Binder Variants Against Ubiquitin-Fold Modifier-Conjugating Enzyme 1

How can a small helical protein grip a surface where oily side chains lie among charged ones? Burying the first kind usually pays, while burying the second without a partner costs energy. Ubiquitin-fold modifier-conjugating enzyme 1 from Dictyostelium discoideum poses this problem for a 68-residue minibinder. All structures and binding effects here are computed, not measured.

Target: MDNHTKQTVQQIPLLTVKAGPRDGDKWIDRLKEEYQALIKYVEINKKADNDWFNIESNPLGTRWQGKCWYIYNFKKYEFDLEFDMPVTYPETAPEIAIPELDGKTEKMYRGGKICLTIHFKPLWSRNVPHFGIAHALALGLAPWLAAEVPHLVDNGIIKHKEDK

Starting binder: NDENLSEEELSREIYFFFFRLLRAFGVSIEDAREYAEELAEAWLAARSGDNEAPYSFYDLLRRIFEAQ

The two are predicted to dock like this:
């Protein structure tokens, strides 16, 4: 993990409540921490001129949807993203999906669920319950986009809206 | 999908979810009630627009704490 990524992740608040979607009031306490961490992460990103995602939960906090962006060769690529909070959350990280890319890369499981590096799951496990949604975005999705979007564009698998 | 819940039941569930979350953030009972009502109304009005978040709770939190 490079120093810039490490410094960014270190600024994201760590969570404390070990609760998943079925844990009643403790889930509400966990969701408070999730939103606090997300707000802080977005603030960091805006100050760095890199406001690259926007997500929101359903009214139960169990399904999250939104958009993310990646700039490559002076063009901004936009993707819809989604994930469900796993039953065993926070023991298990959410599996982020980009459904429009389903079947278009080997770095993806069925349904558009992104395939992260072999280092992600051990890192997540060592940090339970302190990592949350913001950390899954910062340590999972952001590096995945940086590795995969250039390859998808360069090989003509995806095209910017202007080029279609 | 509102097959399993009436519109009124869905509205109450959305309201209580946001009310409890706002209270966890320390928003007063009076303000949490008002904001949760707004959120429930917005989510109900927009549920037929399946692909978009209707009213951002994230942006609401930012407004509340920036107004302080």
């Amino acid at each position: 993990m490079d120093n810039h990524t490490k410094q960014t992740v270190q600024q994201i608040p760590l969570l404390t409540v070990k609760a998943g979607p079925r844990d009643g009031d403790k889930w509400i306490d966990r969701l408070k921490e999730e939103y606090q961490a997300l707000i802080k992460y977005v603030e960091i990103n805006k100050k760095a001129d890199n406001d690259w995602f926007n997500i929101e939960s359903n009214p139960l906090g169990t399904r999250w949807q939104g958009k993310c962006w990646y700039i490559y060769n002076f063009k901004k690529y936009e993707f819809d993203l989604e994930f469900d909070m796993p039953v065993t959350y926070p023991e298990t990280a959410p599996e982020i999906a980009i459904p429009e890319l389903d079947g278009k890369t080997e770095k993806m499981y069925r349904g558009g669920k992104i395939c992260l590096t072999i280092h992600f799951k051990p890192l997540w496990s060592r940090n339970v319950p302190h990592f949350g949604i913001a950390h899954a975005l910062a340590l999972g999705l952001a590096p995945w986009l940086a590795a995969e979007v250039p390859h998808l564009v360069d090989n003509g698998i995806i095209k910017h809206k202007e080029d279609k | 999908n509102d097959e399993n819940l009436s519109e009124e039941e869905l509205s109450r569930e959305i309201y209580f979810f946001f009310f409890r979350l706002l209270r966890a953030f320390g928003v007063s009972i009076e303000d949490a009630r008002e904001y949760a009502e707004e959120l429930a109304e917005a989510w109900l009005a927009a549920r037929s627009g399946d692909n978009e978040a209707p009213y951002s709770f994230y942006d609401l939190l930012r407004r509340i704490f920036e107004a302080q």

Each mutant carries replacements in the baseline, the best binder so far.

Q: The starting binder has no reliable placement, so its contacts are unknown. Is binding enhanced by proline in place of Ile29, glutamate in place of Ser56 and phenylalanine in place of Tyr58?

A: No, predicted binding stays equally poor. These replacements in helices 2 and 3 leave the placement uncertain.

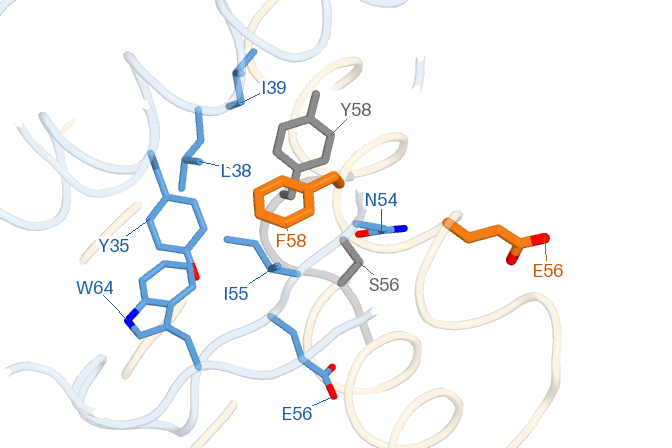
Binder Phe58 and Glu56 (orange) replace the old side chains (gray), with target Tyr35, Leu38 and Ile39 in blue. Only one of the repeated predictions is pictured each time, with dashes for its possible hydrogen bonds; the discussion ignores those that don't recur across predictions.

Q: True or false: binding weakens with leucine in place of Ile14, tyrosine in place of Phe17 and histidine in place of Ser56.

A: False; modelled binding is about as poor, again without trustworthy contacts.

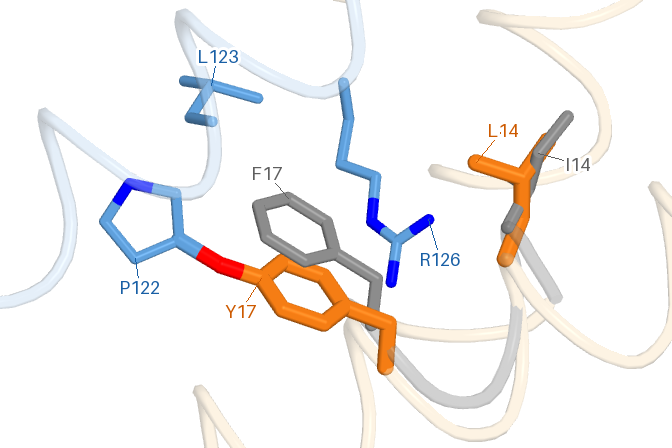
Binder replacements Tyr17 and Leu14 with target Pro122, Leu123 and Arg126, the old binder overlaid on the new pose.

Q: Is binding preserved with threonine in place of Arg20, aspartate in place of Leu21 and glutamine in place of Tyr58?

A: Yes, but at the same poor predicted level. These polar replacements yield no definite interface.

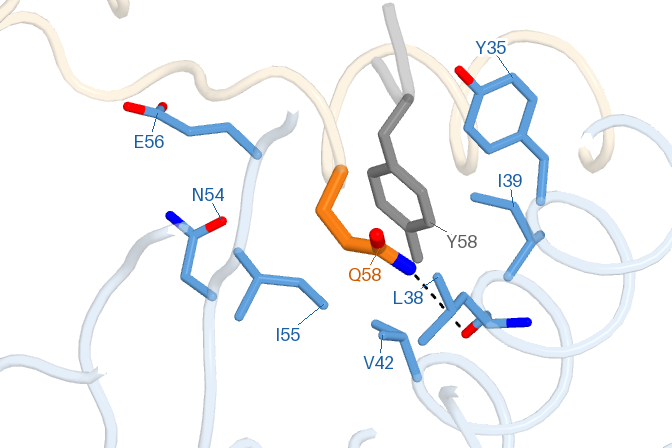
Binder replacement Gln58 with target Tyr35, Leu38 and Ile39.

Q: Is binding enhanced by asparagine in place of Asp50, glutamate in place of Ser56 and phenylalanine in place of Tyr58?

A: No, the prediction is essentially unaltered, and the starting binder remains the baseline.

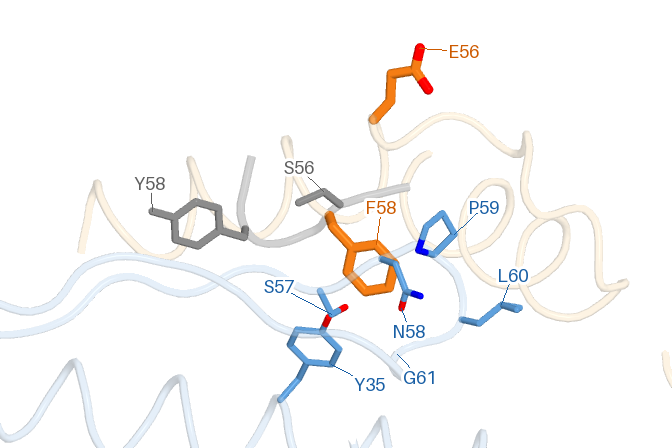
Binder replacements Phe58 and Glu56 with target Tyr35 and Pro59, the old binder overlaid on the new pose.

Q: True or false: binding weakens with alanine in place of Ile14, serine in place of Asp50 and phenylalanine in place of Tyr58.

A: False; predicted binding is tighter, and this mutant becomes the baseline. Ala14, in helix 1, rests on target Pro59, while loop residue Ser50 has no consistent partner. Phe58, in helix 3, nestles among target Tyr35, Leu38, Ile39 and Val42, with a backbone hydrogen bond to target Glu56. Phe58 also appears in two poor mutants, so the smaller residue at 14 or the lost charge at 50 probably contributes.

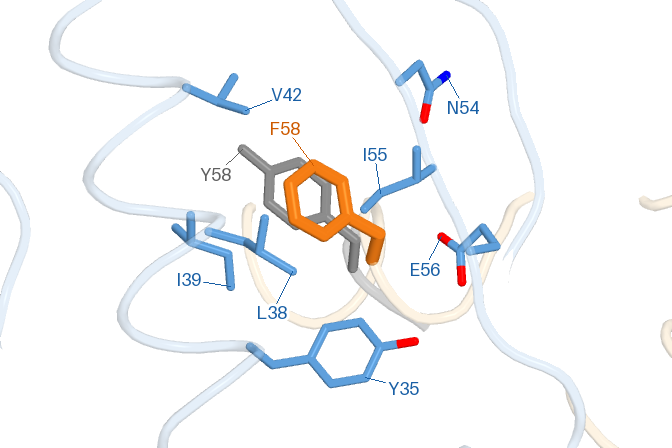
Binder replacement Phe58 with target Tyr35, Leu38, Ile39 and Val42.

Q: Binder Phe57 touches target Tyr35, beside the patch Phe58 covers. Is binding preserved with tryptophan in place of both Phe57 and Phe58?

A: No, computed binding is reduced. The placement becomes uncertain, perhaps because two larger rings crowd the interface.

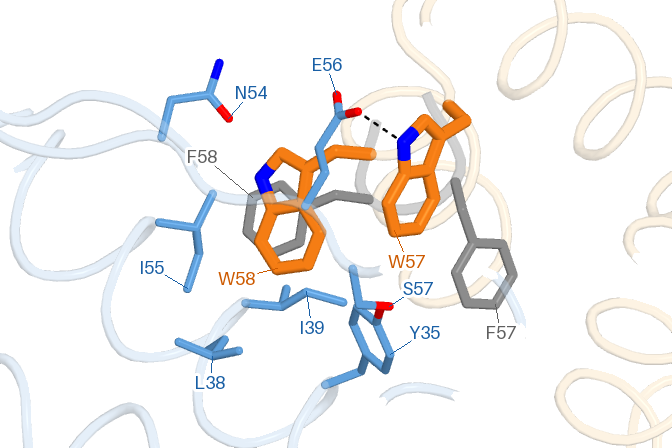
Binder replacements Trp57 and Trp58 with target Tyr35, Leu38 and Ile39.

Q: Binder Phe17 contacts target Ile28, Leu31 and the Pro59–Gly61 loop, while Arg20 touches target Ile28 and salt-bridges to target Asp25. Is binding enhanced by valine in place of Phe17, tryptophan in place of Arg20 and lysine in place of Phe58?

A: No, predicted binding is greatly diminished, with no dependable placement. Likely costs include lost aromatic packing, a broken salt bridge and a charge facing the oily patch.

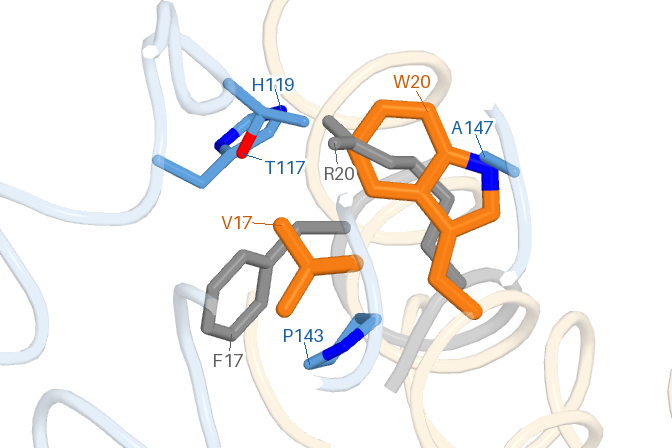
Binder replacements Val17 and Trp20 with target Thr117, His119 and Pro143, the old binder overlaid on the new pose.

Q: Binder Trp43, in helix 2, shares target Pro59 with Phe17. True or false: binding weakens with methionine in place of Phe17 and valine in place of Trp43.

A: False; modelled binding is roughly equal, and the baseline stands. Both new residues reach target Pro59, and Met17 keeps target Ile28 and Leu60. Binder Leu21 loses target Lys32 and Tyr35, but new contacts from the binder's N-terminus to target Asn58 and Arg63 may compensate.

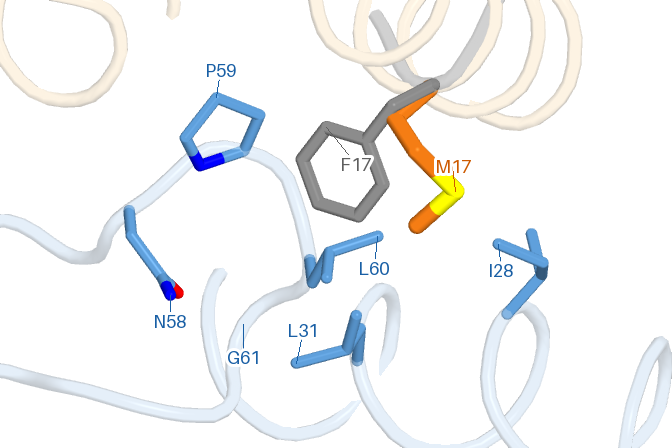
Binder replacement Met17 with target Ile28, Pro59 and Leu60.

Q: Binder Pro54 has no regular partner, and Phe58 covers the oily patch. Is binding preserved with histidine in place of Pro54 and tyrosine in place of Phe58?

A: Preserved and slightly improved in the prediction, so both carry forward. His54 meets target Asn54, and Tyr58 hydrogen-bonds to the backbone of target Ile55 while keeping target Tyr35 and Ile39. The binder shifts, letting Trp43 bond to the backbone of target Ser57. These bonds may just outweigh the contacts lost.

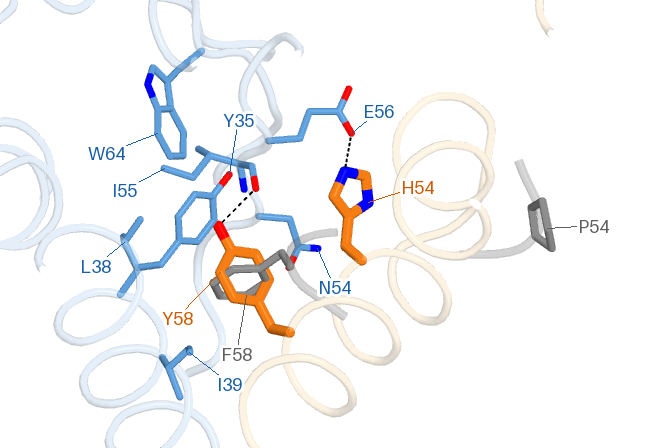
Binder replacements Tyr58 and His54 with target Tyr35, Asn54 and Ile55.

Q: Binder Ala24 grazes target Ile28, Asp29 and Lys32. Asn51 touches target Trp69 and hydrogen-bonds to target Asn54, also His54's partner. Is binding enhanced by tyrosine in place of Ala24, phenylalanine in place of Asn51 and leucine in place of His54?

A: No, expected binding is sharply diminished, with no clear placement. Crowding at 24 or lost polarity at 51 and 54 could be responsible.

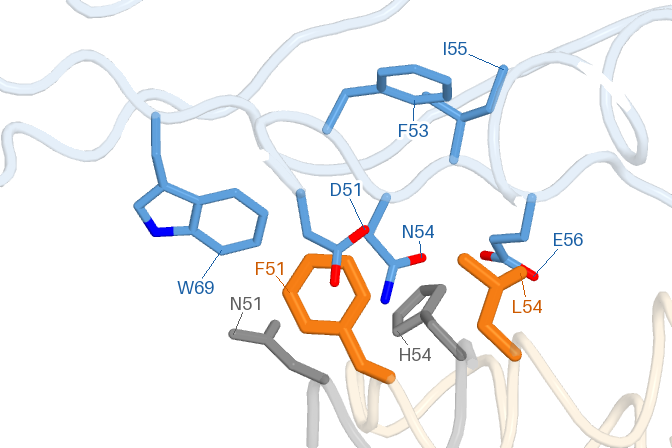
Binder replacements Phe51 and Leu54 with target Asp51, Asn54 and Trp69.

Q: Binder Asp2 brushes target Asn58 and Pro59, Asn51 bonds to target Asn54, and Phe65 lies against target Ile39. True or false: binding weakens with glutamate in place of Asp2, arginine in place of Asn51 and isoleucine in place of Phe65.

A: False; predicted binding is far tighter, making this the baseline. Glu2 contacts target Asn58, Arg51 lies on target Trp69 near the like-charged Lys76, and Ile65 only skims target Ile39. Helix 3 gains contacts with target Leu38, Val42 and Ile55, suggesting better seating, though the contacts do not fully explain so large a gain.

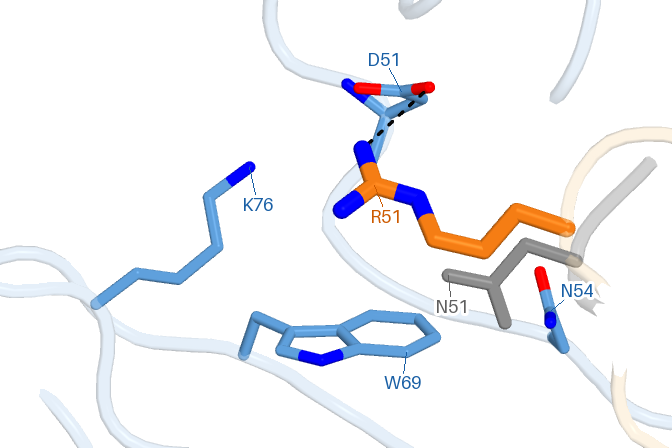
Binder replacement Arg51 with target Asp51, Trp69 and Lys76.

Q: Binder Arg51 touches target Trp69, Tyr58 bonds to target Ile55, and Arg62 touches target Ile39. Is binding preserved with serine in place of Arg51, phenylalanine in place of Tyr58 and methionine in place of Arg62?

A: No, computed binding is reduced. Ser51 lacks a stable partner, although Phe58 covers the oily patch and Met62 reaches target Ile39 and Val42. The binder shifts, and losing the hydrogen bonds to target Ile55 and Ser57 plausibly contributes.

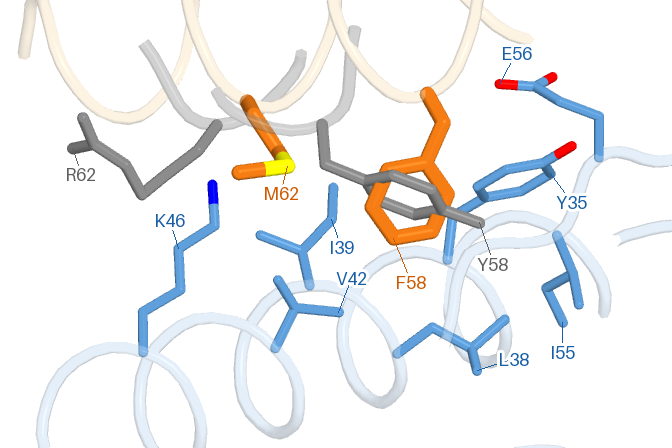
Binder replacements Phe58 and Met62 with target Tyr35, Ile39 and Val42.

Q: Binder Ser56 makes no lasting contact, while Leu61 touches target Tyr35 and Ile39. Is binding enhanced by alanine in place of Ser56 and phenylalanine in place of Leu61?

A: Yes, predicted binding is enhanced, and both join the baseline. Neither position changes partners, but Arg62 gains a salt bridge to target Glu43. The ring may cover the patch more fully, and alanine may steady helix 3.

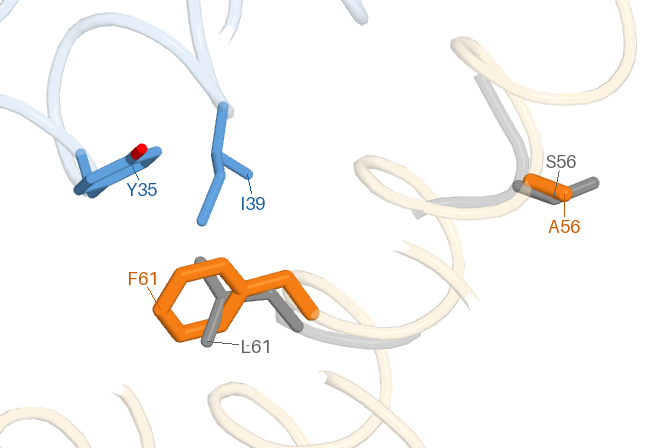
Binder replacements Phe61 and Ala56 with target Tyr35 and Ile39.

Q: Binder Glu13 touches target Pro59, while His54 and Tyr58 hydrogen-bond to target Glu56 and Ile55, respectively. True or false: binding weakens with lysine in place of Glu13, asparagine in place of His54 and leucine in place of Tyr58.

A: True, modelled binding is far weaker. Lys13 keeps target Pro59, and binder Asn54 bonds to the backbone of target Ile55, but Leu58 loses that bond and target Leu38. The missing ring, fewer contacts with target Glu56 or the charge reversal could be responsible.

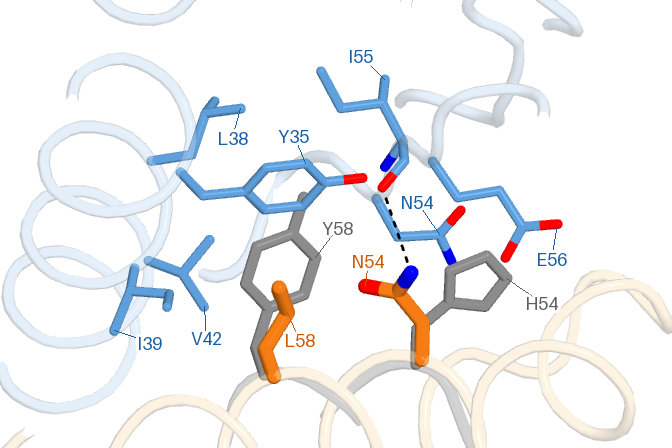
Binder replacements Leu58 and Asn54 with target Tyr35, Ile55 and Glu56.

Q: Binder Glu13 meets target Pro59, Ser50 has no settled partner, and Phe61 covers target Tyr35 and Ile39. Is binding preserved with isoleucine in place of Glu13, aspartate in place of Ser50 and leucine in place of Phe61?

A: No, predicted binding is greatly reduced. Ile13 and Leu61 keep those partners and Asp50 brushes target Asn54, but binder Glu2, Phe17 and Ala24 each lose a contact. Less bulk at 61, or added negative charge near an acidic stretch of the target, may contribute.

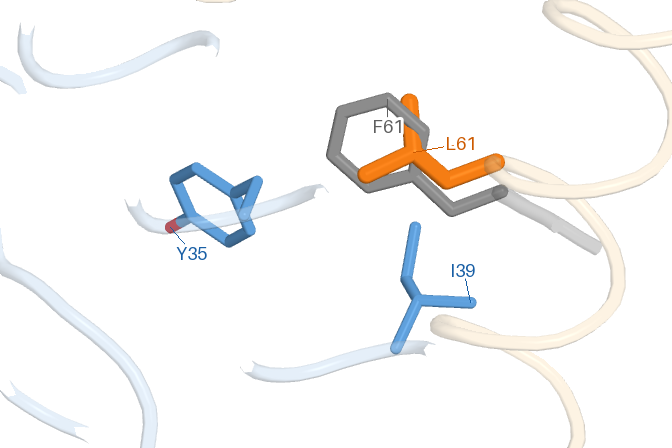
Binder replacement Leu61 with target Tyr35 and Ile39.

The best design overall is the mutant that adds Ala56 and Phe61, with a confidently modelled interface and far better predicted binding than the start.

Final binder: NEENLSEEELSREAYFFFFRLLRAFGVSIEDAREYAEELAEAWLAARSGSREAHYAFYDLFRRIIEAQ

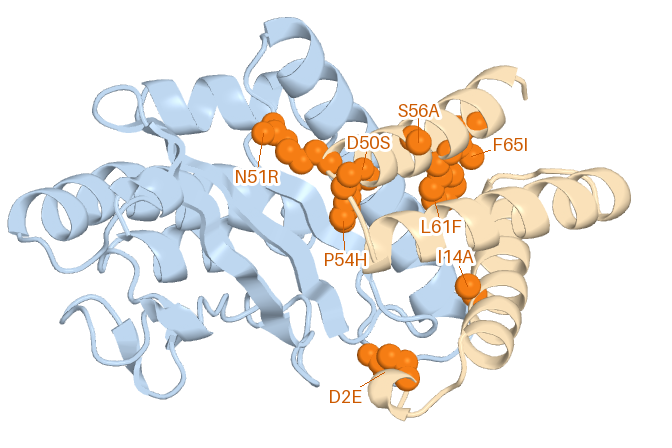
The final complex, with the target pale blue, the binder pale orange and side chains differing from the start as orange spheres.

The predictions favor aromatic rings at binder positions 57, 58 and 61, over the patch around target Tyr35 and Ile39, with Tyr58 also bonding to the target backbone. They favor hydrophobic residues at binder 17 and 43 against target Pro59, where methionine and valine together do about as well as the aromatics.

Around this core they favor polar partners. In the final model, binder Arg20, Arg51 and Arg62 form salt bridges with target Asp25, Asp51 and Glu43, respectively, and binder His54 hydrogen-bonds to target Glu56. In the binder, they disfavor paired tryptophans at 57 and 58, lysine or leucine at 58, oily residues at 51 and 54, and aspartate at 50. Because every mutant combines replacements, each single-position preference remains an inference.